# Reviewing nanobody mutations against a Halobacillus dabanensis post-transcriptional regulator

The starting design was a 124-residue nanobody (VHH) modelled against a post-transcriptional regulator from Halobacillus dabanensis. The target sequence may represent one domain of that protein.

Target: MDRNTLAYYLEDLWSKGFKLSDEDVQFIYFGKNSTNATEWKTIIALRMTLKIQKSFDPSFFISVLEYVSSPHIKQKRQAYEAIESRLSIAETTNH

Starting design: QVQLVESGGSLVQPGGSLRLSCAASGRTFSDYAMGWFRQAPGKEREFVAAISRTGLGTNYADSAKGRFTLSRDNTKNTVYLQMNSLKPDDTAVYYCAASSDFYLNEERFRGDYWGQGTQVTVSS

The two are predicted to dock like this:
């Protein structure tokens, strides 16, 4: 199994005790296919979701995936920077 | 800077339907998640629904689930809230909001830009 595949990454999470439900896995593949995202972009979206949310949140995951699936993002560094810059824009004002 | 203008609010009978629109002006509407909030007199503003930048993700408040449908058309820079089976408790000013981050859930949706609101009144 290629270590850079989504399938390998999911297996690795499972072996380390982070057990996604069948519904979660199906939604991850739905998101990948619907956005035409590459394997590595999907992995980054999932990794960042788990890092930030401490669990799989489908709405957060799909929002990140929609953003990083852009063809303008060609390198993993670009993907992480894009996600981080959006999170750092957050403001406390709501008026 | 994004400017948001809601429309479609009116007086309707209980059980009726209404479709709200939120038109955006300015750049890059498709870069924003969009949400609807509402505020009844004497109450705090409450979350109604949010939709991700391409429409693949949605989140609805419990009071909206099964009755309201949020959609967007990025070619028209517009988000829509279809409201069915309206109740008197749905009477409020409805606000459209745009967010530049990834949260769609009520507790963390950030309204970076807001419209002026449109009045919905459900009365027999």
């Amino acid at each position: 199994m290629d270590r850079n595949t989504l399938a390998y990454y999911l297996e690795d999470l499972w072996s380390k005790g982070f057990k996604l439900s069948d519904e979660d896995v199906q939604f991850i593949y739905f998101g990948k296919n619907s956005t035409n995202a590459t394997e590595w972009k999907t992995i980054i979206a999932l990794r960042m979701t788990l890092k930030i949310q401490k669990s799989f949140d489908p709405s957060f995951f799909i929002s990140v995936l929609e953003y990083v699936s852009s063809p303008h993002i060609k390198q993993k560094r670009q993907a992480y920077e894009a996600i981080e810059s959006r999170l750092s824009i957050a403001e406390t004002t709501n008026h | 800077q994004v400017q948001l203008v809601e429309s479609g609010g009116s007086l309707v009978q209980p059980g009726g339907s209404l479709r709200l629109s939120c038109a955006a002006s300015g750049r890059t509407f498709s870069d924003y998640a969009m949400g609807w909030f509402r505020q009844a007199p004497g109450k705090e503003r409450e979350f109604v629904a949010a939709i991700s930048r391409t429409g693949l993700g949605t989140n609805y408040a419990d009071s909206a689930k099964g009755r309201f449908t949020l959609s967007r058309d990025n070619t028209k820079n517009t988000v829509y809230l279809q409201m069915n089976s309206l109740k008197p408790d749905d009477t409020a000013v409805y606000y459209c909001a745009a967010s530049s981050d990834f949260y769609l859930n009520e507790e963390r949706f950030r309204g970076d830009y807001w419209g002026q609101g449109t009045q919905v009144t459900v009365s027999s």

All structures and binding effects described here came from computation, and none was measured. Residues are numbered sequentially along each chain, without an antibody numbering scheme.

The nanobody sat against a mostly helical surface and held it with two loops. In CDR2, S52, R53, T54 and L56 gathered around the target's E66 and hydrogen-bonded to it, while L56 also leaned on target S34 and I62. In CDR3, F102 lay in a largely hydrophobic patch, with Y103 against target F60 and L104 against target S59. Binder S100 made a backbone hydrogen bond to target R86, and binder R110 touched target A90.

Each design below added one mutation to the reference, meaning the best design up to that point, and was compared with it.

## S100Q

S100, in CDR3, reached the target's R86 through a backbone hydrogen bond. The binder bearing S100Q was predicted to perform about like the reference, which stayed unchanged. Glutamine kept the same bond and added nothing, probably because this contact depended little on the side chain.

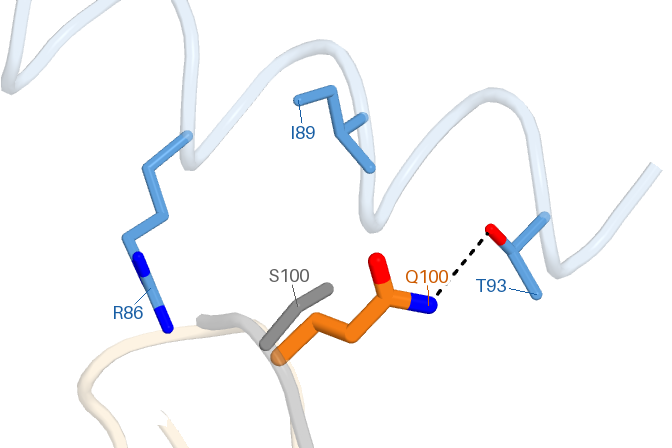
S100Q near target R86, I89 and T93, with the old side chain in gray, the new one in orange and the target's residues in blue. Here and below, any dashes link polar atoms that lie close in one sampled model; the discussion ignores those that don't recur across predictions.

## G57E

G57, in CDR2, only grazed the target's I62 and E66. For the G57E variant, predicted affinity fell sharply, and the mutation was dropped. No reliable bound arrangement emerged. Glutamate may have crowded a spot that suited glycine, and its negative charge would have been close to that of target E66.

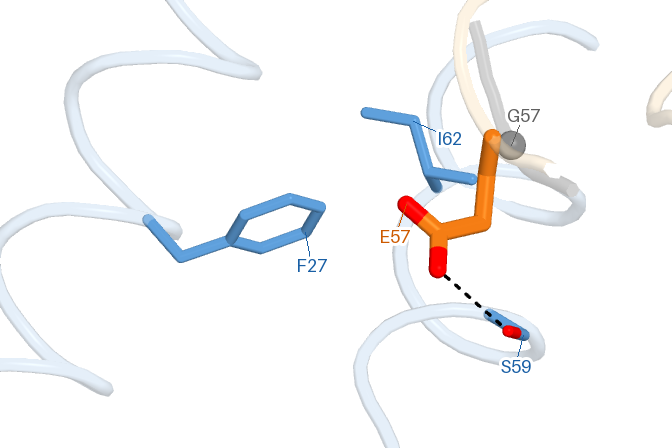
G57E shown with target F27, S59 and I62.

## R53D

R53, in CDR2, rested against the target's E66, bonding to it through its own backbone and also to the glutamate's backbone. Modelled with the target, the R53D variant appeared to be a far weaker binder and was discarded. Its placement was uncertain, but exchanging a long positive side chain for a short negative one beside E66 plausibly introduced repulsion.

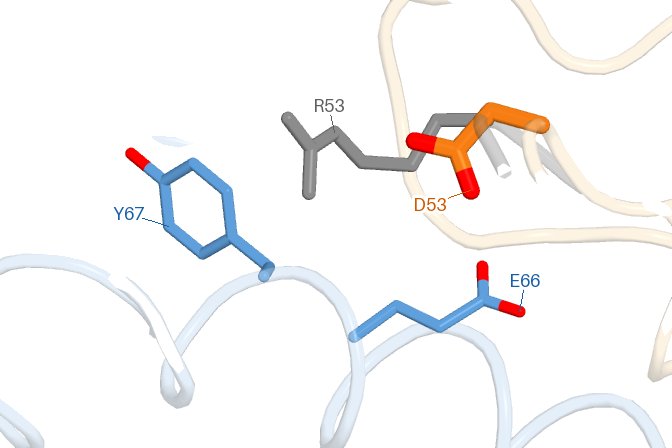
R53D beside target E66 and Y67.

## F102K

F102, in CDR3, contacted the target's F60, S63, V64, Y67, I83, R86 and L87, and its backbone hydrogen-bonded to S63. For binding to the target, K at this position was predicted to be highly detrimental, so F102 stayed. The model found no dependable way to seat the variant. Burying a charge among nonpolar residues, near the positive target R86, was the likely cost.

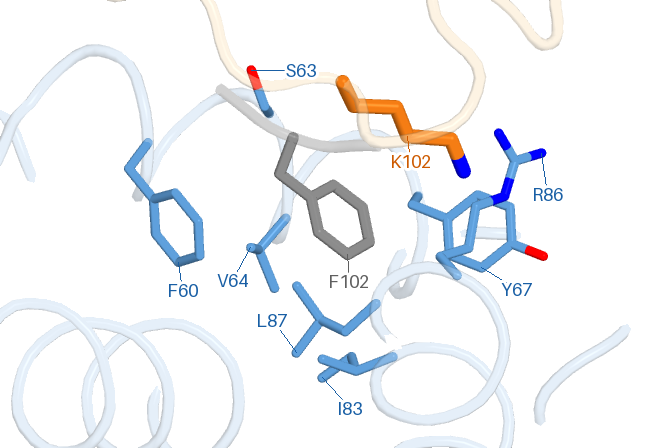
F102K, laid onto the earlier design's pose, among target F60, S63, V64, Y67, I83, R86 and L87.

## G55D

G55, in CDR2, made only marginal contact with the target's E66. Within the binder, the G55D change decreased predicted affinity and was not kept. With no trustworthy complex to inspect, the cause remained open. The loop may have needed glycine's flexibility, or the extra acid may have been unwelcome near E66.

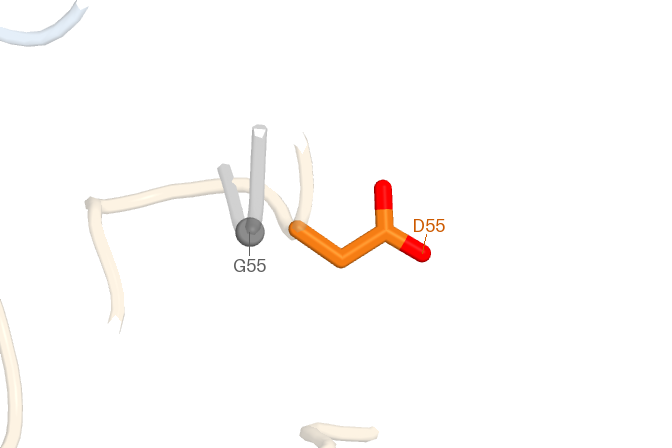
Close-up of G55D, with no target residue near enough to be drawn.

## D101L

D101, in CDR3, brushed the target's R86 and A90. As I read the predictions, D101L was a gain for binding, and it became the reference. L101 settled against target R86, while binder Y103 gained a hydrogen bond to the backbone of target S88 and a contact with target E91. Aspartate had formed no salt bridge with R86, and leucine probably made better use of the arginine's hydrocarbon stem.

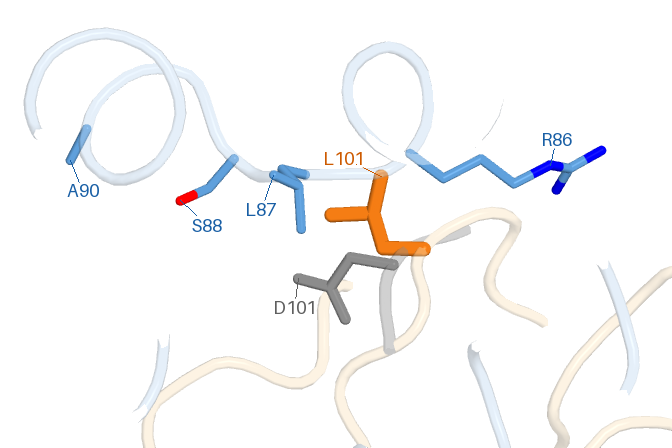
D101L with target R86, L87, S88 and A90.

## S52V

S52, in CDR2, hydrogen-bonded to the target's E66. The binder bearing S52V underperformed the reference in the prediction, so serine stayed. Valine touched target I62, S63 and E66, and binder R53 gained a salt bridge to E66. However, the serine's bond was gone, binder L56 lost its backbone bond and contact with E66, and binder Y103 lost its bond to target S88. The small hydroxyl side chain seemed to support an arrangement worth more than the new contacts.

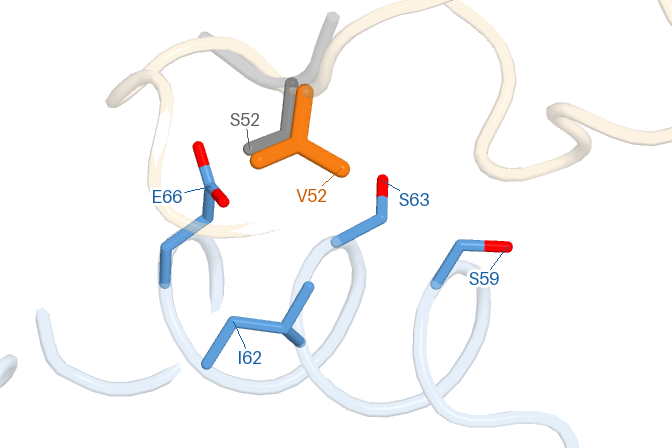
S52V facing target S59, I62, S63 and E66.

## T54A

T54, in CDR2, lay against the target's E66 and hydrogen-bonded to it through both backbone and side chain. For the T54A variant, computed affinity improved, making D101L+T54A the reference. Alanine kept the backbone bond and the close contact but gave up the hydroxyl bond. The contacts did not explain the gain, though a smaller residue may have let the loop fit more easily around E66.

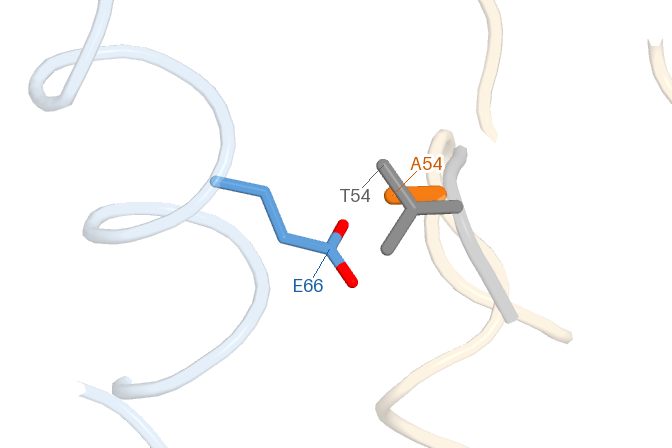
T54A next to target E66.

## L104V

L104, in CDR3, rested on the target's S59. In the modelled complex, the L104V variant was seemingly a weaker binder, and leucine was retained. Valine still touched S59, so no lost partner accounted for the result. Its shorter, beta-branched side chain may have covered that surface less well.

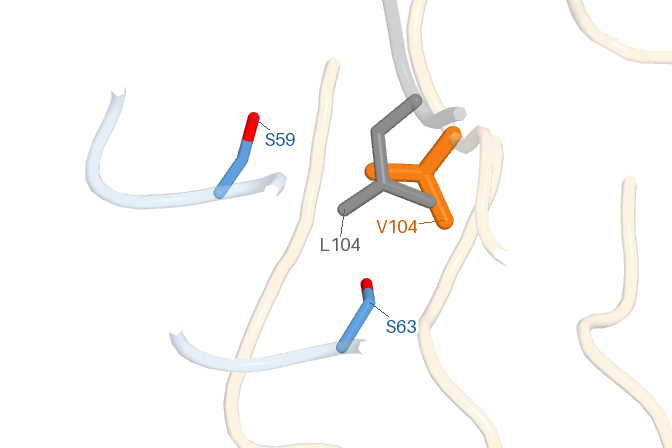
L104V with target S59 and S63.

## S52R

In the current reference, S52 touched the target's S63 as well as bonding to E66. For binding, S52R was computed to be strongly detrimental and was rejected. The variant could not be placed with any certainty. Although arginine could in principle pair with E66, it was probably too large for the space serine occupied against the helix.

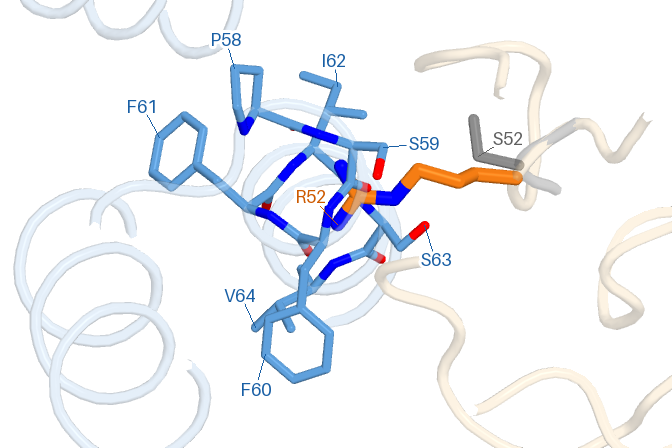
S52R, overlaid on the earlier design's pose, with target P58, S59, F60, F61, I62, S63 and V64.

## F102L

F102 now contacted the target's F60, S63, V64, Y67, I83 and R86, with backbone hydrogen bonds to S63 and to the backbone of R86. The F102L change increased the binder's predicted affinity, and D101L+T54A+F102L became the reference.

Leucine kept both bonds and the contacts with target V64, Y67, I83 and R86, though it no longer reached F60. Binder L104 gained contact with target S63. Binder R53 lost its close contact with target E66 and its bond to that residue's backbone, and came near the like-charged target R86. The improvement despite these losses suggested that leucine fitted the patch better. Taken with F102K, it pointed to a need for a hydrophobic side chain, with no requirement for a ring.

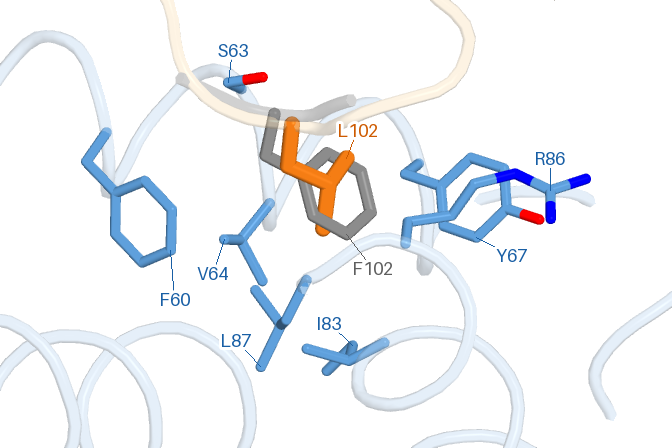
F102L surrounded by target F60, S63, V64, Y67, I83, R86 and L87.

## G57D

G57 still lay just within reach of the target's I62 and E66. I took G57D to be a large predicted loss for binding, and the reference stood. As with glutamate, no convincing complex formed. Shortening the acid offered no rescue, consistent with trouble from the charge, the loss of glycine, or both.

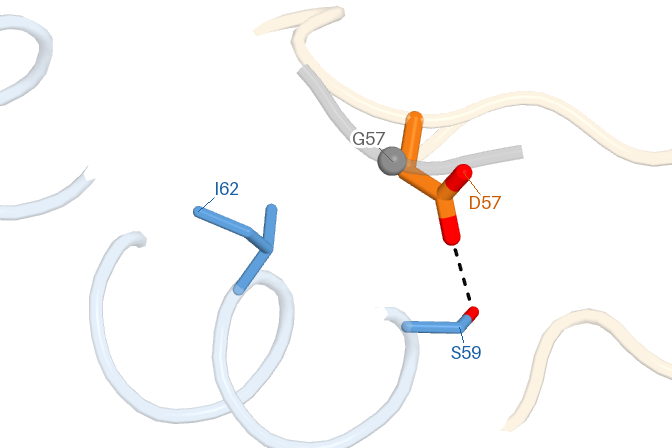
G57D near target S59 and I62.

## S52P

S52 continued to touch the target's S63 and hydrogen-bond to E66. The binder bearing S52P was predicted to fall far short of the reference and was set aside. Its binding arrangement was unresolved. Proline removed the hydroxyl and restricted the backbone, which could have distorted the loop around E66.

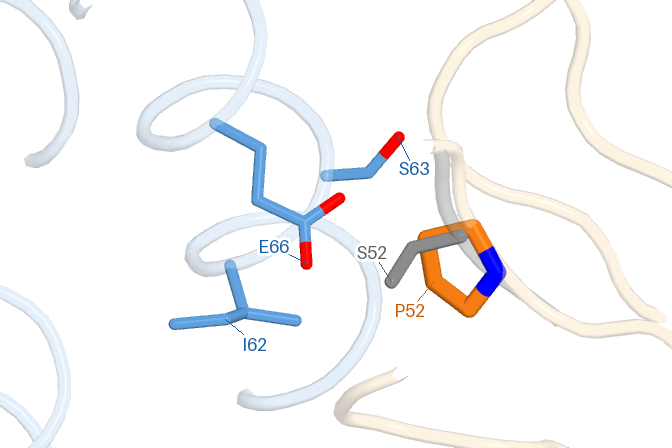
S52P, placed on the earlier design's pose, with target I62, S63 and E66.

## G57L

G57 had no side chain to extend its faint contact with the target's I62 and E66. For the G57L variant, modelled affinity declined, so glycine remained. Leucine reached target S59 and I62, binder R53 recovered its earlier contacts with E66 and moved away from target R86, and binder L102 touched target F60. Binder S52, however, lost contact with target S63. These mostly attractive changes did not explain the decline, but they suggested that charge was not the only difficulty at position 57.

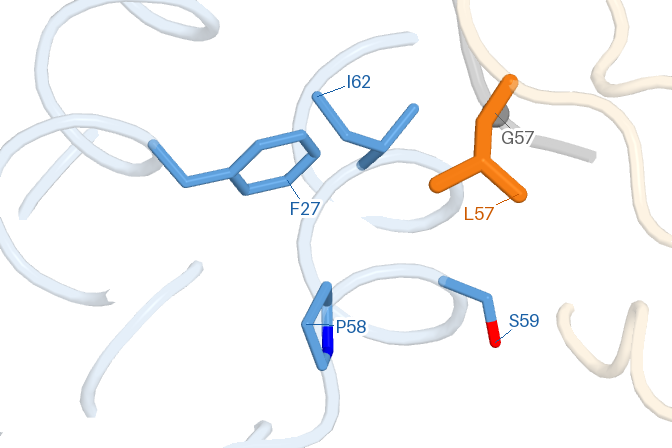
G57L with target F27, P58, S59 and I62.

## G57P

G57 left the CDR2 backbone flexible where it skimmed the target's I62 and E66. Modelled in complex, the G57P variant appeared much weaker and was not carried forward. Proline contacted target S59 and I62. Binder D31 gained a backbone bond to target R86, L101 reached target L87, Y103 reached target E91, and R53 no longer sat near R86. Again, the added contacts did not account for the outcome. Since every replacement fared worse, the loop probably depended on glycine's small size or backbone freedom.

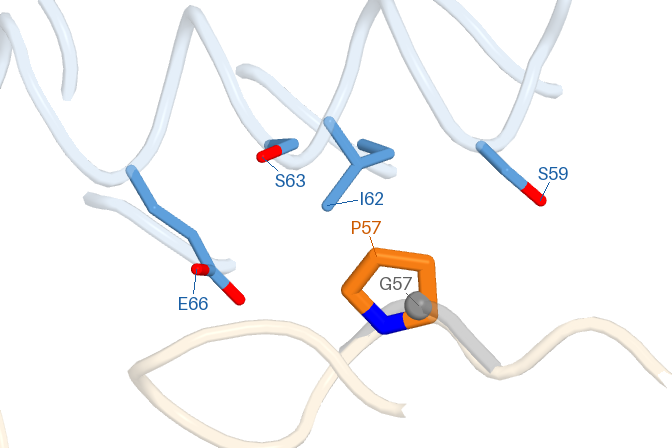
G57P alongside target S59, I62, S63 and E66.

## L101Q

L101, in CDR3, lay against the target's R86 and S88. For binding to the target, L101Q was predicted to be detrimental, and leucine was kept. Glutamine touched the same residues without gaining a hydrogen bond. With leucine favored over both aspartate and glutamine, nonpolar character seemed to be what helped here.

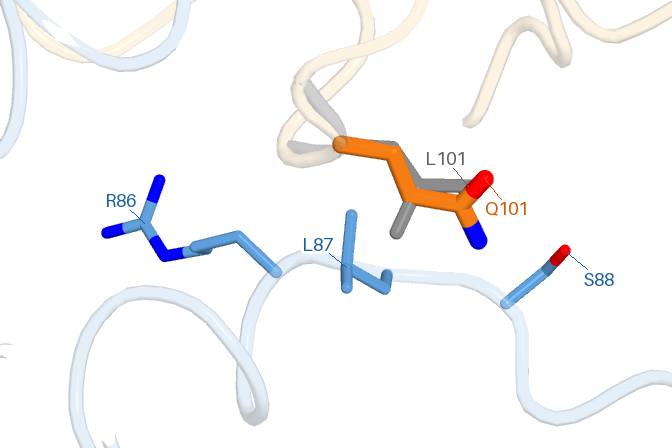
L101Q with target R86, L87 and S88.

## S52Y

S52 sat against the target's S63 with its hydroxyl bonded to E66. The S52Y change greatly decreased computed affinity, leaving the reference as it was. No credible bound position was found. Tyrosine also carried a hydroxyl, but on a bulky ring that probably could not fit or present it where serine did.

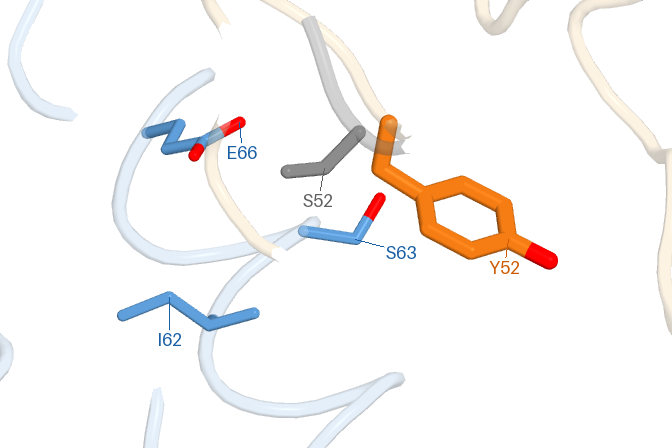
S52Y, superimposed on the earlier design's pose, with target I62, S63 and E66.

## The best design: D101L+T54A+F102L

The best design carried D101L+T54A+F102L. It was predicted to bind far better than the starting design, and its interface was modelled with confidence.

Final design: QVQLVESGGSLVQPGGSLRLSCAASGRTFSDYAMGWFRQAPGKEREFVAAISRAGLGTNYADSAKGRFTLSRDNTKNTVYLQMNSLKPDDTAVYYCAASSLLYLNEERFRGDYWGQGTQVTVSS

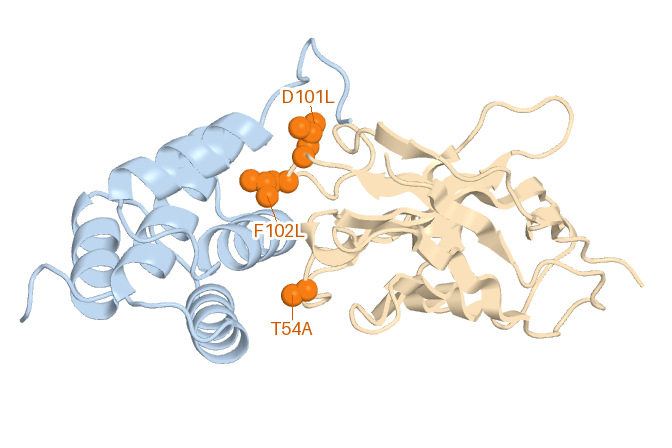
The whole final complex, with the target in pale blue, the binder in pale orange and the side chains that differ from the start as orange spheres.

## What the predictions favor on this target

The predictions favored a compact CDR2 around the target's E66, with hydrogen bonds from the S52 side chain and the backbones of binder R53, A54 and L56. Serine beat every alternative tried at 52, alanine beat threonine at 54, and glycine was preferred at 55 and 57. Arginine was far better than aspartate at 53, although it ended up near target R86.

In CDR3, the models favored leucine at 102 for the patch formed by target V64, Y67, I83 and R86, at 101 against target R86 and S88, and at 104 against target S59 and S63. Binder position 100 bonded through its backbone and accepted serine or glutamine. Binder Y103, on target F60 and L87, and R110, on target I89, completed the interface but were never varied, nor was L56.

The changes to avoid, by these predictions, were new acids in CDR2, bulk or proline at 52, a side chain at 57, polar residues at 101, lysine at 102 and shortening 104 to valine. Extra contacts alone were a poor guide, since several variants gained them and still lost predicted affinity.